Researcher: The target is a putative auto-transporter adhesin head GIN domain-containing protein from Ralstonia.

Target sequence: MIVSGNGNAVVQSSSGRNSSNVVIVNGQALTDGKVLKAAGPDGTDVRKVELFDSLELAVPADATYSPGAVPSITISGPQNILPLIETKVRGGKLTIGIEGAVSMRKPLKVQVVAPDLRAVRIVGSGAMKLDDFQGKSLDLNILGSGTVVAAGKANSVSVTVSGSGDVDVRALQAKDFSGVISGSGNVRAYASDAARVTMSGSGDIRVAGNPMRRSVERSGSGQVEFD

Starting minibinder: MRKLKVDLILFFKDKDGDLVNISQNLYYKVPEDFDIKENIKEEVIESAGKILLNLGIKFDKPADTLEEMKEPARKLFEKKNAEYEVEEI

This is the structural model for those sequences.
């Protein structure tokens, strides 16, 4: 049984038609056994964070990255849920997540500032925009239905989509592109030199730039196209 | 018995179109011969079903018991609307 609040519970596994060999001890619940609905006036919370170059966005948010010397995060949304938004840096990776159970009608707004960004992972339905990226490489990973749009210049761009998310990096001028789709997501990219593409499922990958070196692996009904 | 910590995230739209995000730490005691890689996912899916039921989450098809909630929970994992990390403690 799952206990709400800060209590722990001992739960015998109900998959334990096998036996009572597995004992589930639930952790804390952060609400009174119900989903906290986002409500009330919007607020803005500015958070200073340690240096990072990798970001995980695990909240429903529309996020924008801007380069800047002092790492910081600005989060806007209903005041009653802002305290539940965690921003933690560990090993150069910033994770923006929600503690507990929350329901919201609209995504949060998030502004991300750091001197450099090399990796973005979206968990859930969030959206990330990188308008003027400049760097050697950019690694983009989506789990769920989120989106990424990026523009600028890079030597290499790597994209992985698991689920139904979309990545549009046609405006990100890359020499080398690598793309992996598992599911129904879509990727649009540009590569001048080389593209390596793996497509499992029903999604589409399109790579502009007419790269001379191509590697394509497909399984399922998805499409891989080069322009 | 071996002790496991599982950090679970569920994320989906409910039947009203609201964005739902649930983050929960789960703790398990498993036998010494328990194959974590092969067996923990089913336990996590069942725990997710209990969480969804306890929180009163409603999907388009009603699920008012743990047995009925098991399939909606499994579908979240199949649709990539769930993620977990396992740590032995």
């Amino acid at each position: 049984m799952i206990v709400s609040g800060n209590g722990n519970a001992v739960v015998q596994s109900s998959s334990g038609r096998n036996s009572s060999n597995v004992v589930i001890v639930n952790g804390q619940a952060l609400t009174d056994g119900k989903v906290l609905k986002a409500a009330g006036p919007d607020g803005t919370d500015v958070r200073k964070v340690e240096l990072f170059d990798s970001l995980e966005l695990a909240v429903p948010a529309d996020a924008t990255y801007s380069p800047g010397a002092v790492p910081s995060i600005t989060i806007s949304g209903p005041q009653n849920i802002l305290p539940l938004i965690e921003t933690k840096v560990r090993g150069g990776k910033l994770t923006i997540g929600i503690e507990g159970a929350v329901s919201m009608r609209k995504p949060l707004k998030v502004q991300v500032v750091a001197p450099d960004l090399r990796a973005v992972r979206i968990v859930g339905s969030g959206a990330m925009k990188l308008d003027d990226f400049q760097g050697k490489s950019l690694d983009l990973n989506i789990l769920g239905s989120g989106t990424v749009v990026a523009a600028g210049k890079a030597n290499s761009v790597s994209v992985t989509v698991s689920g139904s998310g979309d990545v549009d990096v046609r405006a990100l001028q890359a020499k080398d592109f690598s793309g992996v789709i598992s599911g129904s997501g879509n990727v649009r990219a540009y590569a001048s030199d080389a593209a390596r593409v793996t497509m499992s499922g029903s999604g589409d990958i399109r790579v502009a730039g007419n790269p001379m070196r191509r590697s394509v692996e497909r399984s399922g009904s998805g499409q891989v196209e080069f322009d | 018995m071996r002790k496991l910590k599982v950090d679970l995230i569920l994320f989906f739209k409910d039947k009203d179109g609201d964005l739902v995000n649930i983050s929960q730490n789960l703790y398990y005691k498993v036998p010494e011969d328990f194959d974590i890689k092969e067996n923990i996912k089913e336990e996590v899916i069942e725990s997710a079903g209990k969480i969804l039921l306890n929180l009163g989450i409603k999907f388009d098809k009603p699920a008012d018991t743990l047995e009925e909630m098991k399939e909606p929970a499994r579908k979240l994992f199949e649709k990539k609307n769930a993620e977990y990390e396992v740590e032995e403690i």

Modeller: The structures here are computed, so every effect on binding is a prediction rather than a measurement.

Researcher: Take L19G/E43W/A82F. In the binder, Leu19 rests against target Pro60 and Met104, Glu43 hydrogen-bonds to target Ser13 and Ser15, and Ala82 grazes target Leu143. Is predicted affinity enhanced over the starting design, our incumbent?

Modeller: No, greatly diminished. Gly19 keeps a backbone hydrogen bond to target Met104 but has no side chain to bury. Neither new aromatic finds a steady partner, and the binder shifts. Any of these substitutions could be responsible.

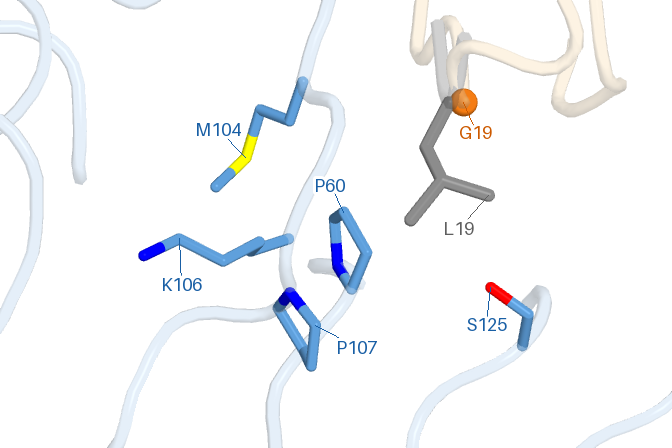
L19G beside target Pro60 and Met104, with the old side chain gray, the new residue orange and target residues blue. Each close-up shows one of several predicted models, with close polar atoms joined by dashes; the discussion ignores those that don't recur across predictions.

Researcher: Next is F11W/N21F/E46D. Binder Phe11 covers target Val123, Gly124, Leu143 and Gly144, Asn21 meets target Pro60 and Ile98, and Glu46 hydrogen-bonds to target Ser14. Does this reduce predicted affinity?

Modeller: No, it seems steady. Trp11 covers the same patch, Phe21 additionally reaches target Ala58 and Val59, and the shorter Asp46 loses the hydrogen bond. Gains and losses may cancel, or each may be small.

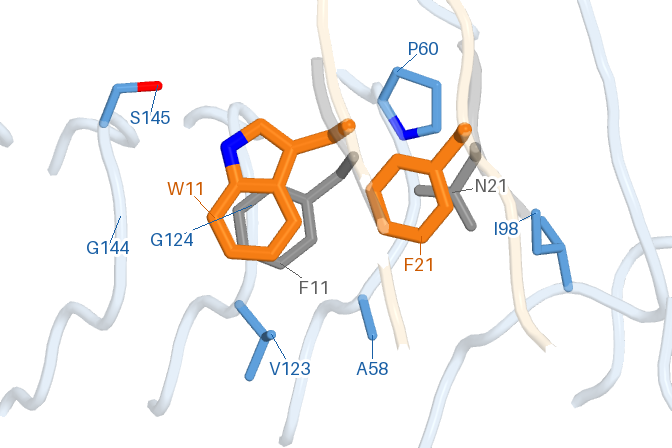
N21F and F11W near target Ala58, Pro60, Ile98, Val123 and Gly144.

Researcher: L19I alone changes the leucine lying against target Pro60 and Met104. How does it stack up against the incumbent?

Modeller: Roughly level in the prediction. Ile19 keeps those neighbours and adds target Lys106 and Pro107, while binder Phe11 loses some packing. Either branched hydrophobic side chain appears to suit this spot.

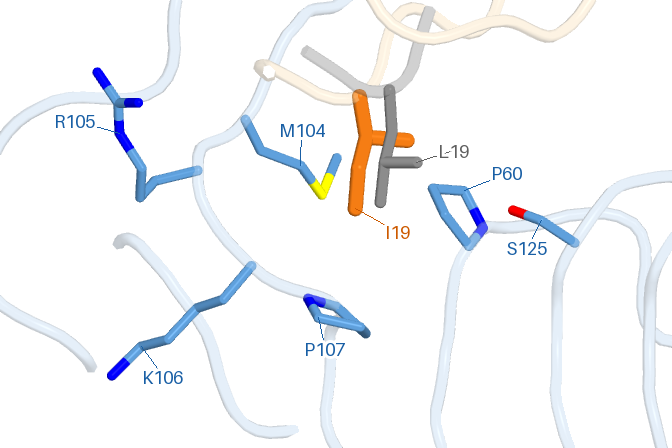
L19I among target Pro60, Met104, Lys106 and Pro107.

Researcher: M1L/L19G/Y28T changes that leucine too, along with binder Met1, which brushes target Asn21, and Tyr28, which brushes target Val22 and Val23. Is it predicted to bind more strongly or more weakly?

Modeller: Much more weakly. Leu1 and Thr28 make no lasting contact, Gly19 retains only its backbone bond, and the binder moves. Both designs with Gly19 also lose the bond from binder Asp16 to target Arg105, which casts suspicion on the glycine without isolating it.

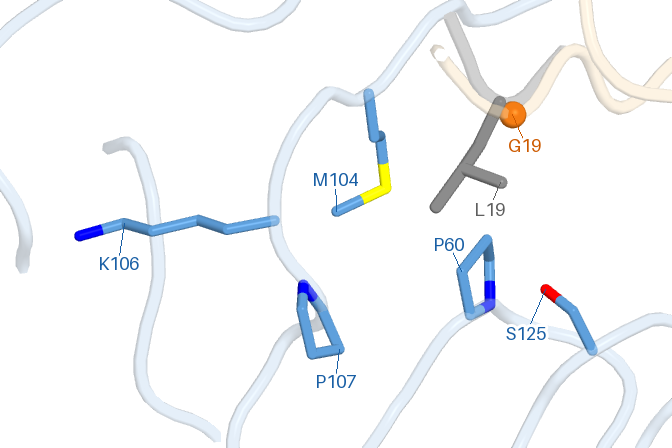
L19G with target Pro60, Met104 and Pro107.

Researcher: E46G removes the helix glutamate that hydrogen-bonds to target Ser14. Is modelled binding tighter or looser?

Modeller: Neither; it matches the incumbent. Gly46 only skims target Ser14 and Ser15. The lost bond probably contributes little, as is common when water can satisfy the same polar groups.

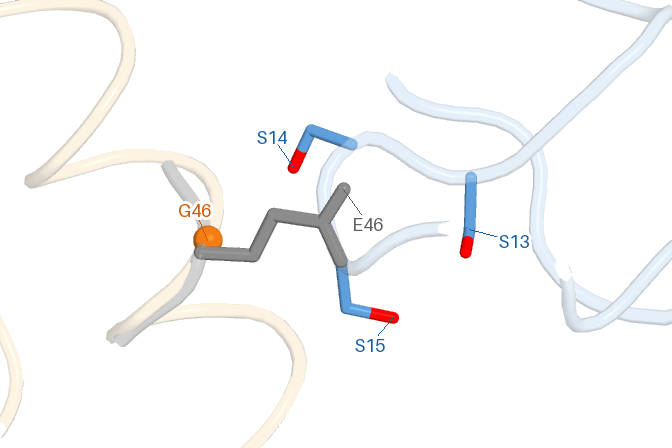
E46G opposite target Ser13, Ser14 and Ser15.

Researcher: In Q24K, the original glutamine on the binder's second strand just reaches target Asn26 and Gly27. Does predicted affinity stay intact?

Modeller: It actually increases, and this design becomes the incumbent. Lys24 hydrogen-bonds to the backbone of target Ala29. The binder shifts, bringing its Lys50 and Ile51 against target Leu30 and its Glu43 against target Val22. Lysine's long reach to a backbone carbonyl may help settle this part of the target against the binder's helix.

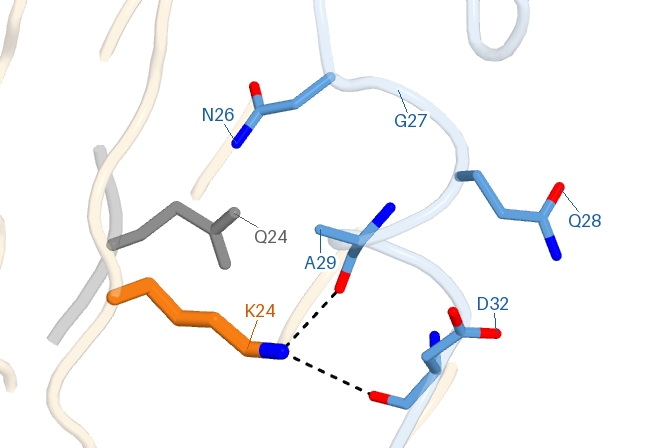
Q24K near target Asn26, Gly27, Ala29 and Asp32.

Researcher: Now I22T/V30I/K50L. Binder Ile22, Val30 and Lys50 touch target Ala101, Val22 and Leu30, respectively. Is computed affinity enhanced over the new incumbent?

Modeller: No, sharply diminished. Thr22 adds a hydrogen bond to the backbone of target Gly100 and Leu50 still meets target Leu30, but Ile30 loses its partner. The binder shifts, and its Phe11, Leu19 and Asn21 each lose some packing. That may outweigh the new bond, though no single substitution can be blamed.

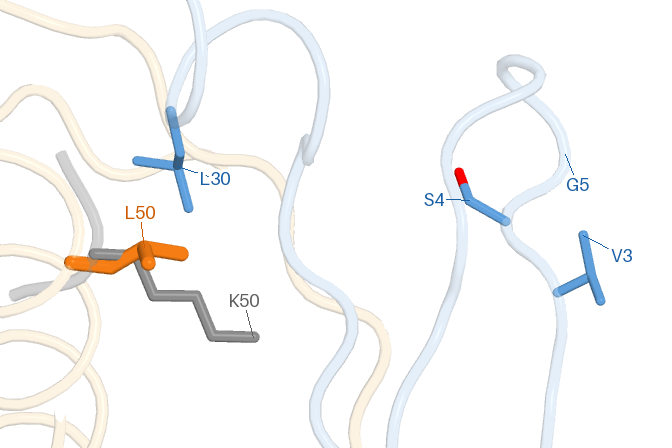
K50L with target Leu30, Val3, Ser4 and Gly5.

Researcher: F11Y/D18G/I57T alters the binder's ring over target Val123 and Leu143, its salt bridge to target Arg105, and a light touch on target Val35. Does it reduce predicted affinity?

Modeller: Yes, it seems to fall steeply, and the binder adopts a different pose. Tyr11 lies by target Gly144 and Ser145, Gly18 cannot form a salt bridge, and Thr57 makes only glancing contact. The missing charge and the added hydroxyl at a nonpolar patch are both plausible causes.

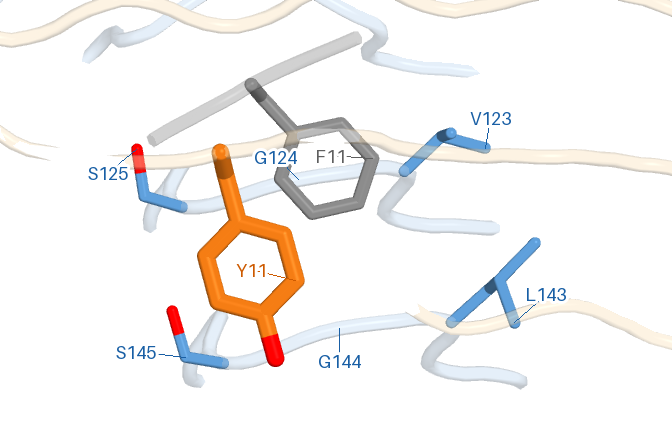
F11Y near target Val123, Leu143, Gly144 and Ser145.

Researcher: Consider L19S/P31L/D35N. Binder Leu19 now contacts target Pro60, Met104, Lys106 and Pro107, Pro31 meets target Asn21, and Asp35 has no steady partner. How does it stack up?

Modeller: Far behind the incumbent, as modelled. Ser19 keeps the backbone bond but nestles only against target Pro60, and neither Leu31 nor Asn35 engages. The binder shifts, and its Lys29 loses backbone pairing with target Val23. A small residue at 19 again accompanies a loss, though the loop changes could matter too.

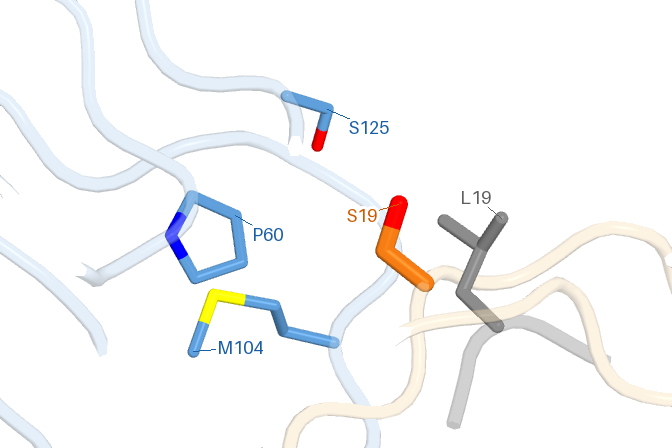
L19S by target Pro60 and Met104, with the old binder laid onto the new pose.

Researcher: F11W on its own enlarges the ring covering target Val123, Gly124, Leu143 and Gly144. Is it a stronger or weaker binder in the prediction?

Modeller: Neither, about on par. Trp11 touches the same residues. Glycines leave a flat surface for a ring to lie on, and phenylalanine presumably covers enough of it already.

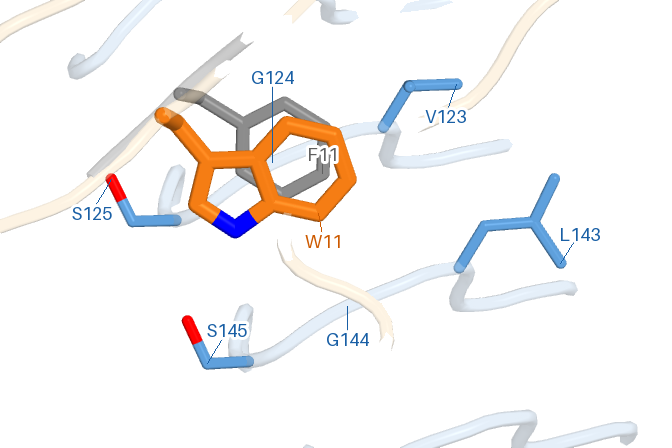
F11W over target Val123, Gly124, Leu143 and Gly144.

Researcher: Then N21F/Y27F/K29E. Binder Asn21 sits by target Pro60 and Ile98. Tyr27 and Lys29 pair through their backbones with target Val25 and Val23, and their side chains flank target Asn26 and Val25. Is predicted binding tighter or looser?

Modeller: Tighter, so these substitutions join Q24K in the incumbent. Phe21 keeps its backbone bond to target Val102 and spreads across target Ala58, Val59, Pro60, Ile98 and Val123. Phe27 and Glu29 preserve the old contacts. Filling that hydrophobic site is an appealing explanation, but N21F brings no net gain in the F11W/N21F/E46D design, so the credit stays with the combination.

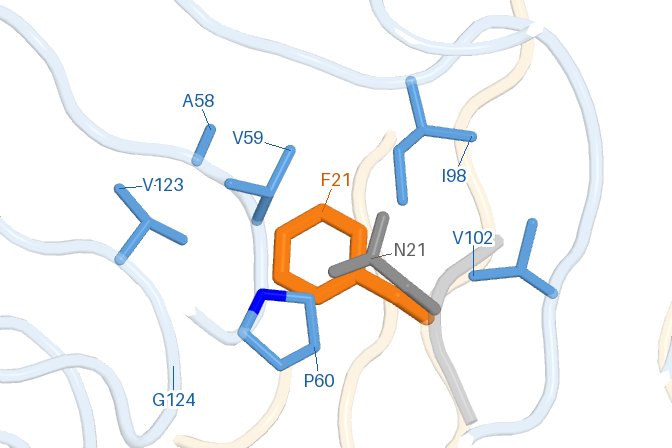
N21F among target Ala58, Val59, Pro60, Ile98 and Val123.

Researcher: In M1S/Y28L/N54Y, binder Met1 grazes target Asn21, Tyr28 now lies across target Val22 and Ile24, and Asn54 hydrogen-bonds to the backbone of target Leu30. Is predicted affinity left intact?

Modeller: No, it drops a long way. Ser1 and Leu28 have no stable contacts, and Tyr54 leans on target Leu30 and Thr31 without the hydrogen bond. The binder shifts, and its Lys24 loses its bonds to target Ala29 and Asp32. Disturbing the hold on this stretch of the target probably contributes.

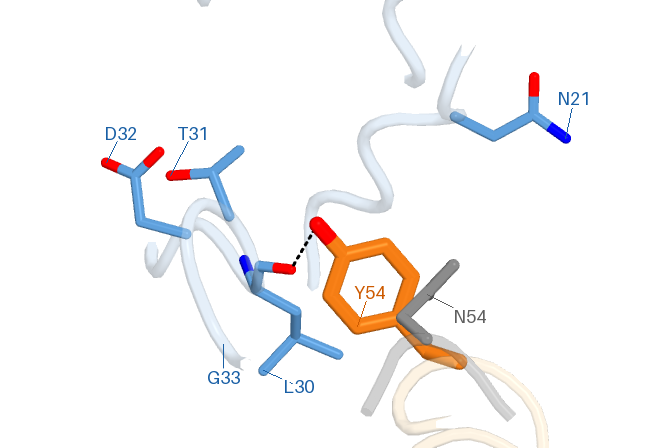
N54Y beside target Leu30, Thr31 and Asp32.

Researcher: F11T/Y28S/E43I replaces the binder's rings over target Val123 and Leu143 and over target Val22 and Ile24, plus the glutamate against target Val22. Is modelled affinity enhanced?

Modeller: No, greatly diminished. Thr11 only brushes target Ser125. Ser28 bonds to the backbone of target Val23 but leaves target Val22, while Ile43 touches target Val22 and Ile24. The new contacts apparently cannot replace the aromatic surface, although the individual effects are unresolved.

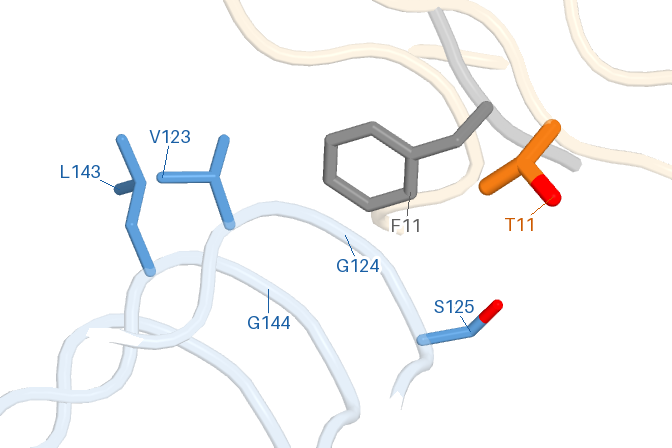
F11T near target Val123, Ser125, Leu143 and Gly144.

Researcher: What about F21P/E32K/N54E? Binder Phe21 fills the site around target Ile98 and pairs with target Val102, Glu32 has no steady contact, and Asn54 bonds to target Leu30. Does this reduce predicted affinity?

Modeller: Yes, it seems to decrease heavily, with the binder in another pose. Pro21 touches only target Pro60, Lys32 stays unengaged, and Glu54 makes a backbone bond with target Lys34 instead. Proline lacks the amide hydrogen used in strand pairing, making it a likely, though unproven, cause.

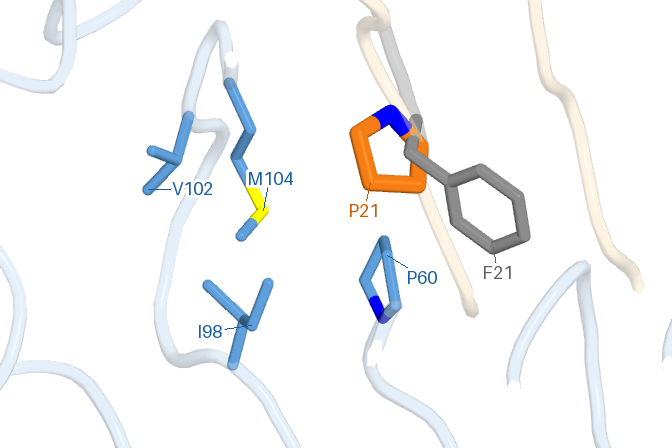
F21P near target Pro60, Ile98 and Val102, with the old binder laid onto the new pose.

Researcher: K50H changes the helix lysine resting on target Leu30. How does it stack up against the incumbent?

Modeller: Roughly level, by prediction. His50 keeps that contact, so lysine's particular length and charge seem dispensable.

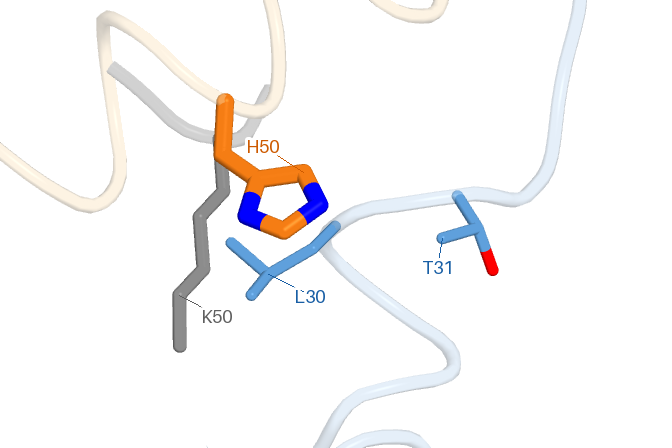
K50H next to target Leu30 and Thr31.

Researcher: F21L replaces the ring spanning target Ala58, Val59, Pro60, Ile98 and Val123. Is it expected to be stronger or weaker?

Modeller: Neither, about on par. Leu21 keeps target Val59, Ile98 and the backbone bond to target Val102, while binder Ile9 picks up target Val123. The ring's wider coverage appears unnecessary, another reason not to credit Phe21 alone for the earlier gain.

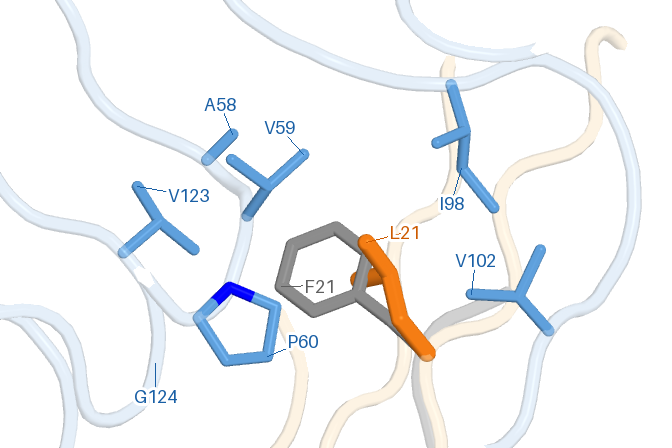
F21L among target Val59, Pro60, Ile98 and Val102.

Researcher: Which design is best overall?

Modeller: The one carrying N21F/Q24K/Y27F/K29E. It is predicted to bind better than the start, with a confidently modelled interface.

Final sequence: MRKLKVDLILFFKDKDGDLVFISKNLFYEVPEDFDIKENIKEEVIESAGKILLNLGIKFDKPADTLEEMKEPARKLFEKKNAEYEVEEI

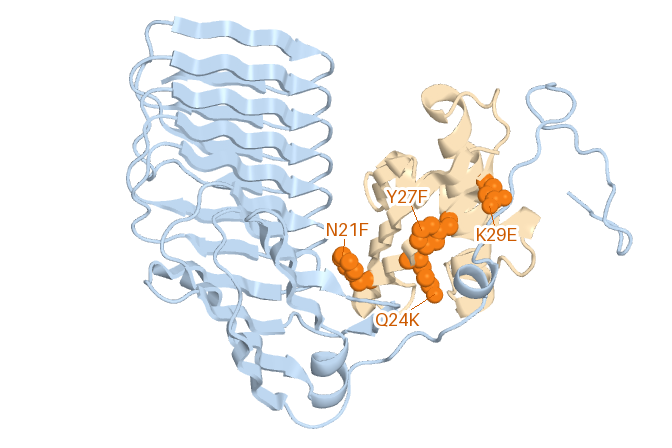
The final complex, with the target pale blue, the binder pale orange and side chains that differ from the start as orange spheres.

Researcher: What does this target want from a binder?

Modeller: The predictions favor a strand that pairs with the target's backbone in two places: binder 19, 21 and 23 with target Met104, Val102 and Gly100, and binder 27 and 29 with target Val25 and Val23. Between them, lysine at 24, reaching the backbone of target Ala29 and Asp32, is the only improvement traced to a single substitution.

They also favor phenylalanine or tryptophan at binder 11 over target Val123 and Leu143, leucine or isoleucine at 19 by target Pro60, and phenylalanine or leucine at 21 by target Ile98. Binder 46 and 50 tolerate some change.

On evidence from combined substitutions only, they favor keeping binder Asp18 for target Arg105, Tyr28 and Val30 for target Val22, and Asn54 for target Leu30. With the same caution, avoid glycine or serine at 19, tyrosine or threonine at 11, and proline within the pairing strand.